Biochemist: Which surface does this 93-residue minibinder cover on its target, an HTH tetR-type domain-containing protein from Sphingomonadales?

The target sequence is: MVPIAGGIAIVSFGDAIVTDPKDQPEPVQTSTKTDDMDVCSVIRAGRPSAEDAEVLTDRILQASWELLLQIGFENFSIDKLAKYGRFGKPTIYARFPGKAELLRAVLMKNIKERTRGLFEGVTHHHIDEAIPALCSDGVEFYHSPEGRLMERLIDWLDIETEDGGASMRGWSAEVAIHDISELLERAVQRGEIRMSEIKTASLFLMEGICGHARLAEVQDKFDREPHLQWATRYWAMIKKTFCF

The starting binder is: SKRSSLDADLSEPLRKLLLFLAKLFVELFQGDVDVDKYASQFDTKDLSDDEKKFFKDVIDDFKEYRKKNGKYYSSQVFAYFISKFFFKEVDNN

Modelled complex:
């Protein structure tokens, strides 16, 4: 049986998305090896500091994302990553034991960055402008090359790691729901709305974006201008249900 | 007849029903909740006949989906049900 993606009961709101060092992949290989695993960092001191190791990890993740966008998930390999980013394969394997561990870290980093970017674009607006724009931008992102890549990675990772931890789909949903809730809470604090059941409303907004994006993709029309009109109607309905 | 207007206020019984259904979806995907037992907790006395039919149709559709797919939760299915409810009631108001 295929694992249930986005299992809200398994992953509580906010718990899986706490920005804690344990949320990021850790290199499994320490610097106890004396070989030339760190050749590309050797210029500075031979053995990298914790800061240098973190920068190199970020560079590996960024290069992986770039390569995935260029050649697609199906053509991606650690060998090609090593060539593309000019990394030693031992340097990559010291941080990520295999493809699944690497791609999980790549996905988590890019979900956090994209979510931050979406919310930074709307956080200074009145909530009645912010939510429809967020929903519309969310649907557009879902259909972008980056959004499609994220969906492919989520699907693949959830199959590869079906057994143990929180699903990537569940985790990605909780990141978005947390940030939507924060946006709504701030709007309540500013007096822009009076809203009960903020977490439930956030879930509705997140799931509405995903559902609308999937429906629009299946029906694929030349005219895609209904997203903001849909988002405005949906937000109006959310307010009628949850605001007082 | 005119298409439904999003500017129209929801009746208070309908608003309570929609909020109750929203909480049901969250709780069902957080645990193993008996849908019929949960649905029986909502007092339908103030709902119109159309609103009672809407409630029944929603519960029946969700139960049929779970029966076919087990304890399945997916953002596509959740958003499909939510979109179906919101657009249907908007069109009827």
């Amino acid at each position: 049986m295929v694992p249930i993606a986005g299992g809200i009961a398994i992953v509580s709101f906010g718990d899986a998305i706490v920005t804690d060092p344990k949320d990021q992949p850790e290199p499994v290989q320490t610097s106890t090896k004396t070989d030339d695993m760190d050749v590309c960092s050797v210029i500075r001191a031979g053995r990298p500091s914790a800061e240098d190791a973190e920068v190199l990890t970020d560079r590996i993740l960024q290069a992986s994302w770039e390569l995935l966008l260029q050649i697609g998930f199906e053509n991606f390999s650690i060998d090609k990553l090593a060539k593309y980013g000019r990394f030693g394969k031992p340097t990559i394997y010291a941080r990520f034991p295999g493809k699944a561990e690497l791609l999980r870290a790549v996905l988590m980093k890019n979900i956090k960055e994209r979510t931050r970017g979406l919310f930074e674009g709307v956080t200074h607006h009145h909530i009645d402008e912010a939510i429809p724009a967020l929903c519309s931008d969310g649907v557009e992102f879902y259909h972008s090359p980056e959004g499609r890549l994220m969906e492919r990675l989520i699907d693949w990772l959830d199959i590869e790691t079906e057994d143990g931890g929180a699903s990537m789909r569940g985790w990605s949903a909780e990141v978005a729901i947390h940030d939507i809730s924060e946006l709504l809470e701030r709007a309540v604090q500013r007096g822009e709305i009076r809203m009960s059941e903020i977490k439930t409303a956030s879930l509705f907004l997140m799931e509405g974006i995903c559902g609308h994006a999937r429906l629009a993709e299946v029906q694929d029309k030349f005219d895609r201008e209904p997203h903001l009109q849909w988002a405005t109607r949906y937000w109006a309905m959310i307010k009628k249900t949850f605001c007082f | 007849s005119k298409r439904s207007s999003l500017d129209a206020d929801l009746s208070e019984p309908l608003r309570k029903l929609l909020l109750f259904l929203a909480k049901l979806f969250v709780e069902l995907f957080q645990g193993d909740v008996d849908v019929d037992k949960y649905a029986s907790q909502f007092d339908t006395k103030d709902l119109s006949d159309d609103e009672k039919k809407f409630f029944k149709d929603v519960i029946d559709d969700f139960k049929e989906y779970r029966k076919k797919n087990g304890k399945y939760y997916s953002s596509q299915v959740f958003a499909y049900f939510i979109s179906k409810f919101f657009f249907k009631e908007v069109d009827n108001n």

Structural biologist: It covers a mostly helical surface, where the target's hydrophobic Phe204, Met237 and Phe242 lie among the charged Glu197, Glu207, Arg214, Arg233 and Lys240. All structures and binding effects here are computed predictions, not experimental findings. Each trial mutates the best design so far, called the baseline, and is compared with it.

Biochemist: Would Ala8 to Arg with Phe29 to Lys compromise the binder's hold?

Structural biologist: Unlikely; the predicted hold is about the same, and the baseline stays. Loop residue 8 loses its backbone hydrogen bond to target Lys240. Position 29 in helix 2, previously without a steady partner, now grazes target Ser12 and Glu207 as the binder shifts.

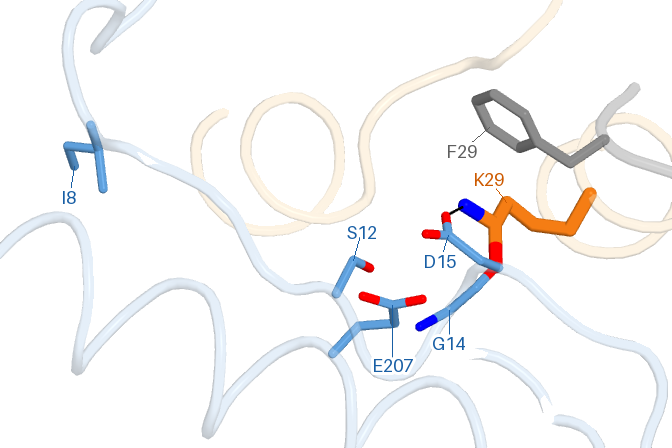
Phe29 to Lys near target Ser12 and Glu207, with the old side chain gray, the new one orange and target residues blue. Dashes in these pictures mark polar contacts in a single prediction; only those that persist from model to model count as bonds in the text.

Biochemist: After Phe25 to Met and Gln76 to Gly, does binding go down?

Structural biologist: No, predicted binding rises greatly, making this the new baseline. In helix 2, Phe25 only brushes target Phe204, whereas flexible Met25 rests against Phe204 and Glu207. Loop residue 76 trades packing against target Arg214 for a backbone hydrogen bond to Glu207, perhaps helped by glycine's conformational freedom. The binder resettles, bringing its Phe29 against target Ala173, its Tyr73 against Arg169, and its Tyr72 into a hydrogen bond with Glu207. Neither mutation can be credited alone.

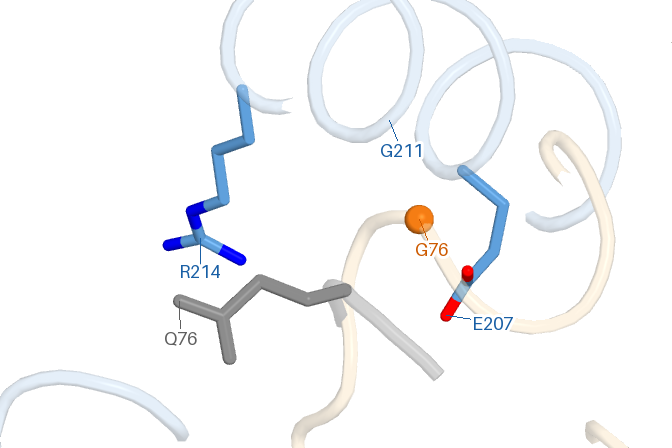
Gln76 to Gly, with target Glu207, Gly211 and Arg214.

Biochemist: What happens with Arg15 to Trp and Ser75 to Tyr?

Structural biologist: Predicted binding deteriorates sharply. In the baseline, Arg15 of helix 2 lies against target Lys240 and Thr241 and hydrogen-bonds to the Thr241 backbone, while loop residue Ser75 skims target Glu207 and Arg214. Large rings may not fit, but the variant has no reliable placement to confirm that.

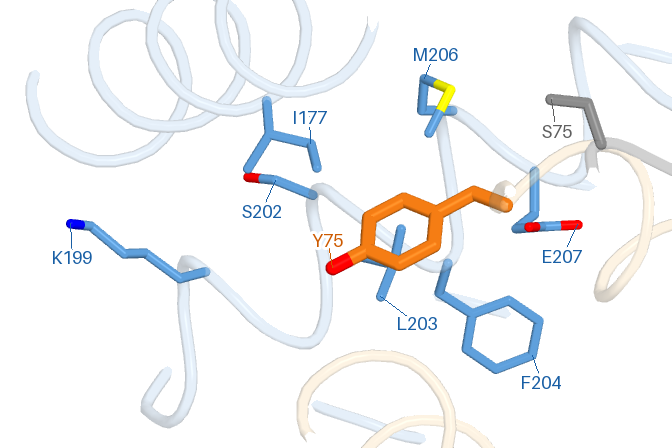
Ser75 to Tyr, overlaid on the baseline pose, near target Leu203, Phe204 and Glu207.

Biochemist: Does the variant with Lys23 to Asn and Gly76 to Gln lose affinity?

Structural biologist: Yes, a large loss is predicted. Neutral Asn23 in helix 2 cannot keep lysine's salt bridge to target Glu197, and restoring Gln76 removes the backbone bond to target Glu207. Either loss could matter, and a new salt bridge from binder Glu89 to target Arg233 apparently fails to compensate.

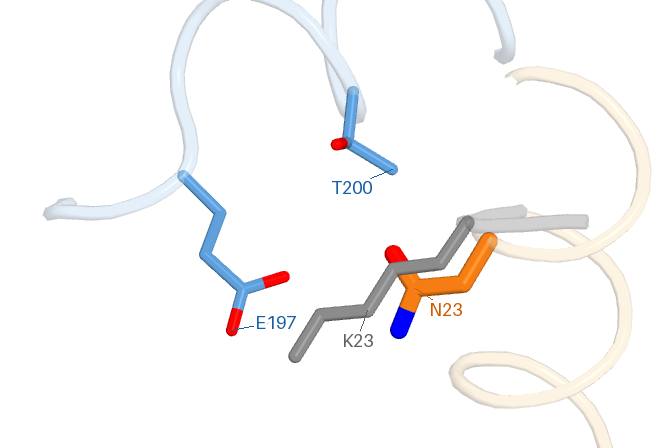
Lys23 to Asn, with target Glu197 and Thr200.

Biochemist: Do Lys23 to Ile and Ser75 to Val improve complementarity?

Structural biologist: No, modelled binding is far worse. Isoleucine cannot pair with the charge of target Glu197, and valine puts a branched, nonpolar group near target Glu207 and Arg214. These are only chemical inferences, since no dependable bound arrangement emerges.

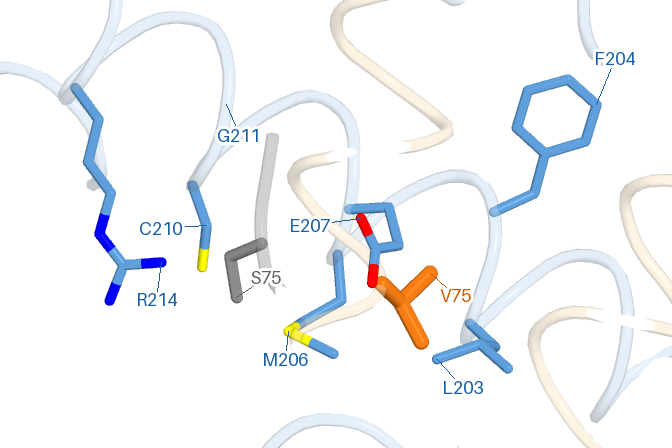
Ser75 to Val, overlaid on the baseline pose, near target Glu207, Cys210 and Arg214.

Biochemist: With Tyr73 to Glu and Gly76 to Tyr, does it bind less well than the baseline?

Structural biologist: Yes, far less well in the prediction. Loop residue 73 leaves target Arg169 and Gly170 for a salt bridge with Arg214, and Tyr76 leans on that same arginine instead of bonding to Glu207. Binder Arg15, Val26 and Phe29 all lose packing as the pose moves, so the new charge pair seems to come at a wider cost.

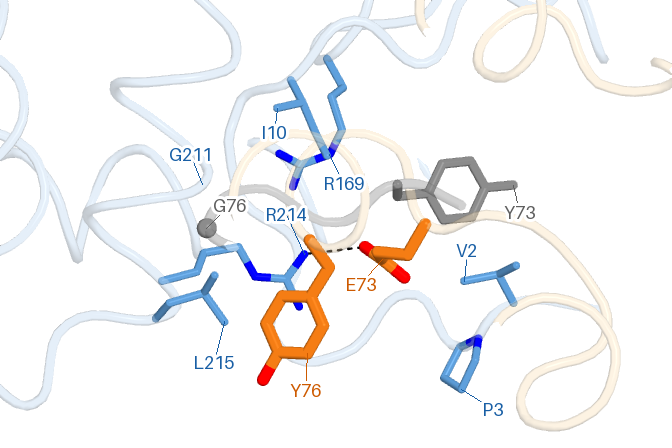
Tyr73 to Glu and Gly76 to Tyr, with target Arg169, Arg214 and Leu215.

Biochemist: Would Arg15 to Leu with Phe78 to Trp weaken the hold?

Structural biologist: Yes, the computed hold weakens greatly. Leu15 still meets target Lys240 and Thr241, but its side chain cannot hydrogen-bond. Trp78 in helix 5 keeps phenylalanine's contact with target Phe204. The missing bond or the larger ring could be responsible.

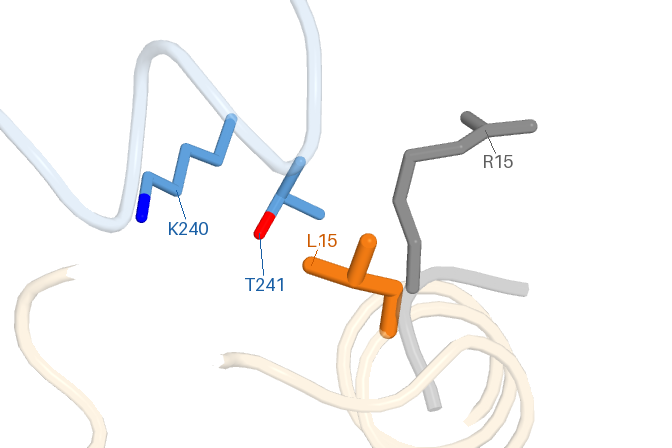
Arg15 to Leu, with target Lys240 and Thr241.

Biochemist: After Ala22 to Pro and Met25 to Leu, does binding drop?

Structural biologist: Yes, it is predicted to drop steeply. Residue 22 exchanges target Phe242 for Thr200, and residue 25 exchanges Phe204 for Leu203. Binder Leu19 gains target Thr241, but binder Arg15, Val26 and Phe29 lose contacts. Proline lacks the backbone NH that a helix uses and may distort helix 2, although leucine's branching could also contribute.

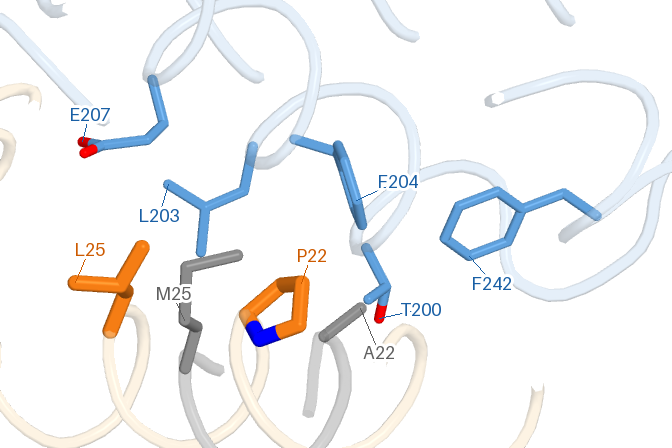
Ala22 to Pro and Met25 to Leu, with target Thr200, Leu203, Phe204, Glu207 and Phe242.

Biochemist: What happens when the binder carries Asp50 to Ser and Tyr73 to His?

Structural biologist: Binding is expected to deteriorate. Position 50 in helix 4 has no stable target contact either way. His73 packs against target Arg169 and hydrogen-bonds to it, but lets go of Gly170 as the binder shifts. The contacts do not clearly explain the decline.

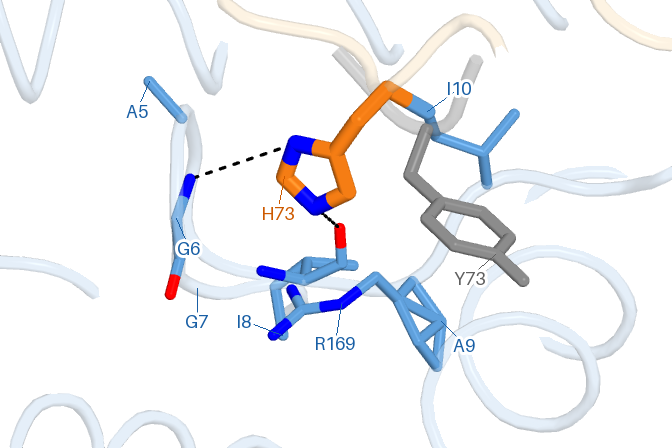
Tyr73 to His, with target Arg169 and the stretch from Ala5 to Ile10.

Biochemist: Does Ala22 to Asp with Tyr73 to His cost affinity?

Structural biologist: Yes, predicted affinity falls heavily, and no trustworthy complex emerges. Baseline Ala22 nestles against target Phe204 and Phe242, where burying a carboxylate would plausibly be costly. The smaller ring at 73 may also disturb packing against target Arg169 and Gly170.

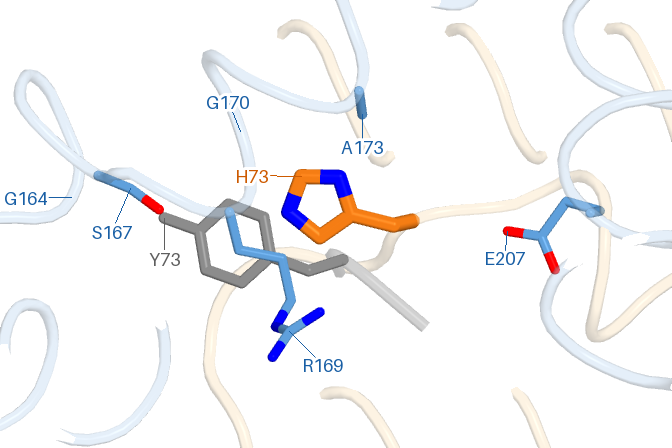
Tyr73 to His, overlaid on the baseline pose, near target Arg169, Gly170 and Ala173.

Biochemist: Do Arg15 to Asn and Val77 to Thr improve the fit?

Structural biologist: No, computed binding worsens greatly. Residue 77 in helix 5 goes from a glancing contact with target Glu207 to a backbone hydrogen bond. Asn15 hydrogen-bonds to target Thr241 but lacks arginine's packing against Lys240 and Thr241, suggesting that a short polar side chain does only part of the job.

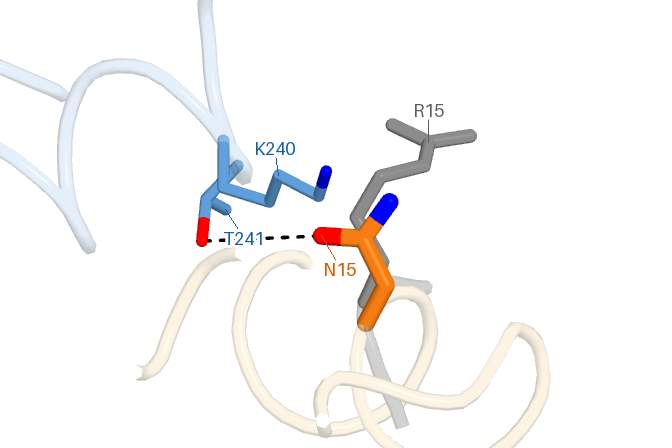
Arg15 to Asn, with target Lys240 and Thr241.

Biochemist: Does Arg15 to Met with Tyr73 to Gly bind less well than the baseline?

Structural biologist: Yes, much less well, as modelled. Met15 hardly reaches target Lys240 and Thr241, and Gly73 has no side chain to lay against target Arg169 and Gly170. Binder Leu10 also comes away from Lys240, so two separate patches lose contact together.

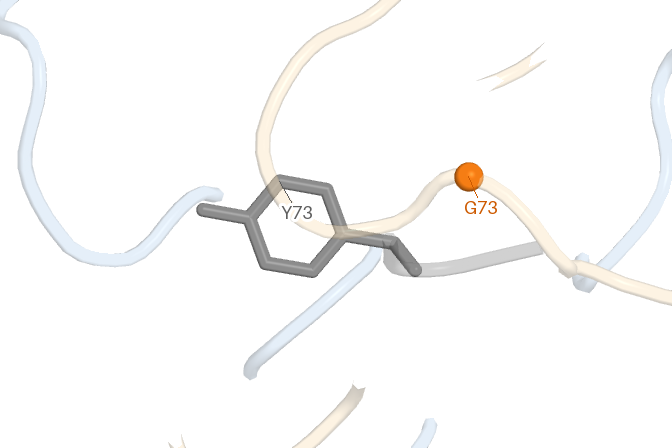
Tyr73 to Gly, with the old binder overlaid on the new pose and no target residue close enough to draw.

Biochemist: Would Ala8 to Tyr with Arg15 to Gln loosen the hold?

Structural biologist: Yes, the predicted hold is weaker. Tyr8 loses the backbone bond to target Lys240, and Gln15 only brushes Lys240 and Thr241. Losing hydrogen bonds from both positions to this patch is a plausible cause.

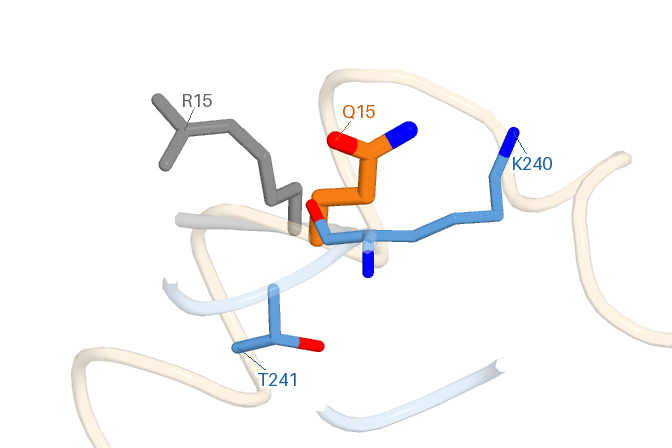
Arg15 to Gln, with target Lys240 and Thr241.

Biochemist: After Leu10 to Lys and Tyr73 to Phe, does binding go down?

Structural biologist: Yes, predicted binding falls a long way. Loop residue 10 stops touching target Lys240, perhaps through repulsion between lysines. Phe73 lacks only tyrosine's hydroxyl, yet keeps no steady contact. In the altered pose, binder Phe29 gains target Glu207, while binder Arg15, Met25 and Val26 lose packing.

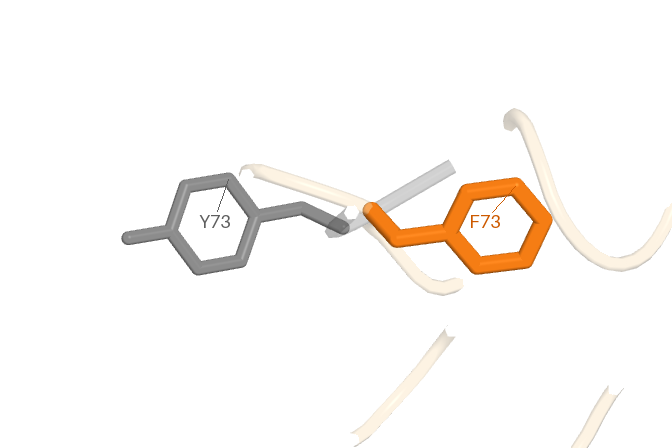
Tyr73 to Phe, with the old binder overlaid on the new pose and no target residue within drawing range.

Biochemist: What happens with Leu10 to Phe and Ser75 to Asn?

Structural biologist: Predicted binding stays about level, so the baseline stands. Phe10 keeps target Lys240 and adds Met237, while Asn75 skims target Glu207 and Arg214 as serine does. Binder Ile82 loses target Tyr234. Keeping position 10 hydrophobic and position 75 polar appears tolerable.

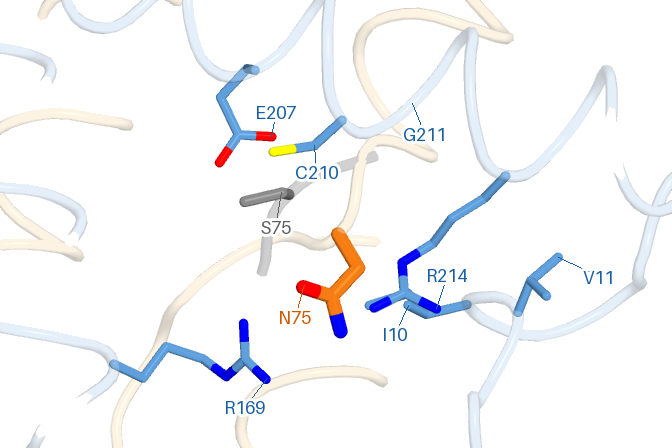
Ser75 to Asn, with target Glu207, Cys210, Gly211 and Arg214.

Biochemist: Does the variant with Ile82 to Met and Asp91 to Asn lose affinity?

Structural biologist: Yes, the computed loss is large. Both sit in helix 5. Met82 keeps target Tyr234 but loses Met237, and residue 91 has no steady partner before or after. Binder Tyr72 loses its bond to target Glu207 and binder Phe87 leaves Tyr234, though binder Asp7 gains a backbone bond to Lys240. Isoleucine's branched shape may seat this helix better.

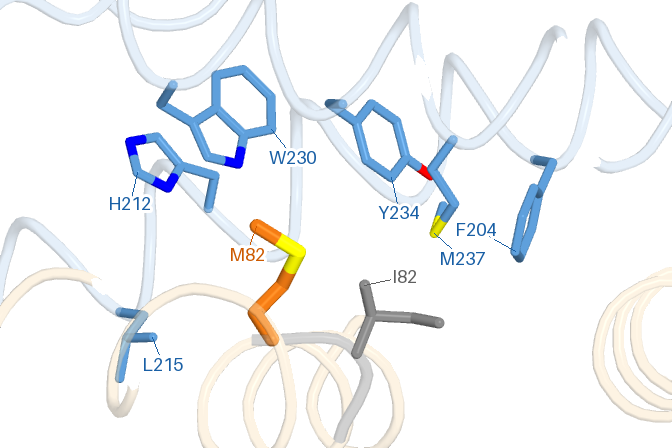
Ile82 to Met, with target Phe204, Tyr234 and Met237.

Biochemist: Do Arg15 to Tyr and Ala79 to Thr improve complementarity?

Structural biologist: No, predicted binding is much worse, and the binder's placement is uncertain. Baseline Ala79 in helix 5 sits against target Gly208 and Gly211, where threonine may be too bulky. Tyrosine may also fail to reproduce arginine's bond to the target's Thr241 backbone.

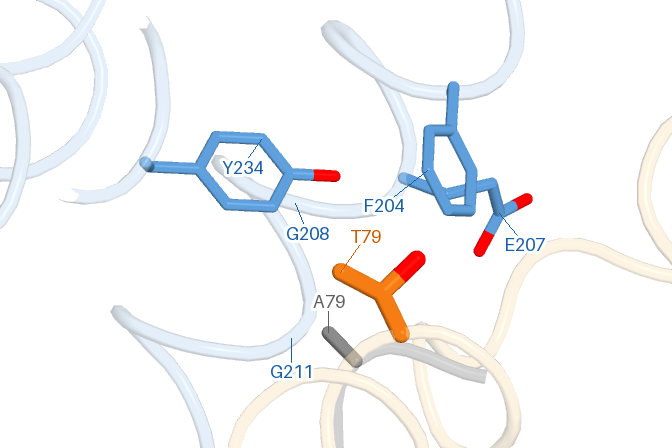
Ala79 to Thr, with target Glu207, Gly208 and Gly211.

Biochemist: With Tyr72 to Lys and Tyr73 to His, does it bind less well than the baseline?

Structural biologist: No, it is predicted to bind far better and becomes the baseline. Loop residue 72 gives up its hydrogen bond to target Glu207, and residue 73 leaves target Arg169 and Gly170 to make a backbone hydrogen bond with Arg214. The binder repositions: its Leu18 and Leu19 gain target Thr241 and its Tyr65 gains Leu215, while its Arg15, Val26 and Phe78 lose some packing. His73 also occurs in two poorer variants, so the benefit may depend on Lys72 or on the pair, perhaps through this new seating.

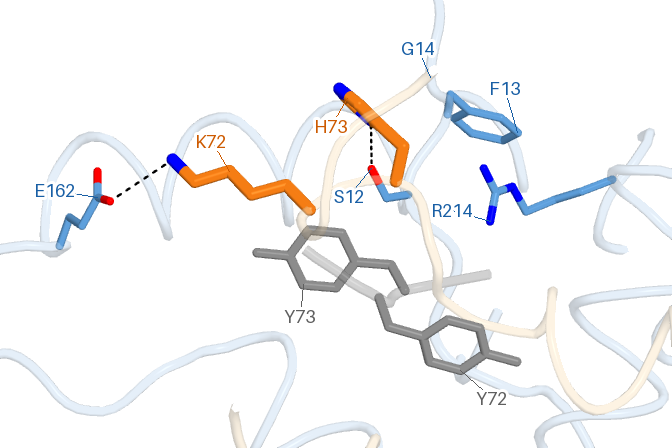
Tyr72 to Lys and Tyr73 to His, with the old binder overlaid on the new pose, near target Phe13, Glu162 and Arg214.

Biochemist: Which design is best overall?

Structural biologist: That one, with predicted binding far better than the start. It carries Phe25 to Met, Tyr72 to Lys, Tyr73 to His and Gln76 to Gly.

Its sequence is: SKRSSLDADLSEPLRKLLLFLAKLMVELFQGDVDVDKYASQFDTKDLSDDEKKFFKDVIDDFKEYRKKNGKKHSSGVFAYFISKFFFKEVDNN

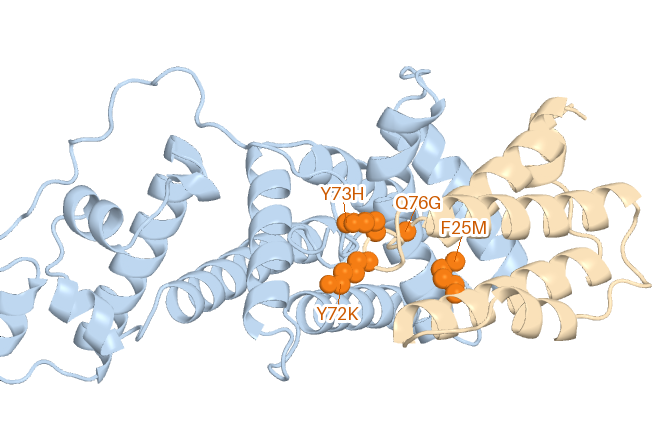
The whole final complex, with the target pale blue, the binder pale orange and side chains that differ from the start as orange spheres.

Biochemist: So what does this target want from a binder?

Structural biologist: The mutations come in pairs, so preferences at single positions are inferences. The predictions favor a hydrophobic face on helices 2 and 5: small Ala22 against target Phe204 and Phe242, flexible Met25 across Phe204 and Glu207, and branched Ile82 against Phe204 and Met237. The binder's aromatic Phe29, Tyr80 and Phe87 extend that face to target Leu203, Leu215 and Tyr234, respectively.

Around it, they favor hydrogen bonds involving backbone. Binder Arg15 reaches the backbone of target Thr241, and every variant replacing it fares worse. In the loop that carries Lys72, the backbones of His73 and Ser75 engage target Arg214, and that of Gly76 engages Glu207. They also favor keeping binder position 10 hydrophobic, 23 a lysine, 75 compact and polar, and 79 small.

The changes to avoid, judging by the poorer predictions, are proline or negative charge at 22, lysine at 10, valine or a large ring at 75, and larger side chains in place of Gly76. An added salt bridge or hydrogen bond is not enough to mark an improvement, because the rest of the interface can lose contacts as the binder moves.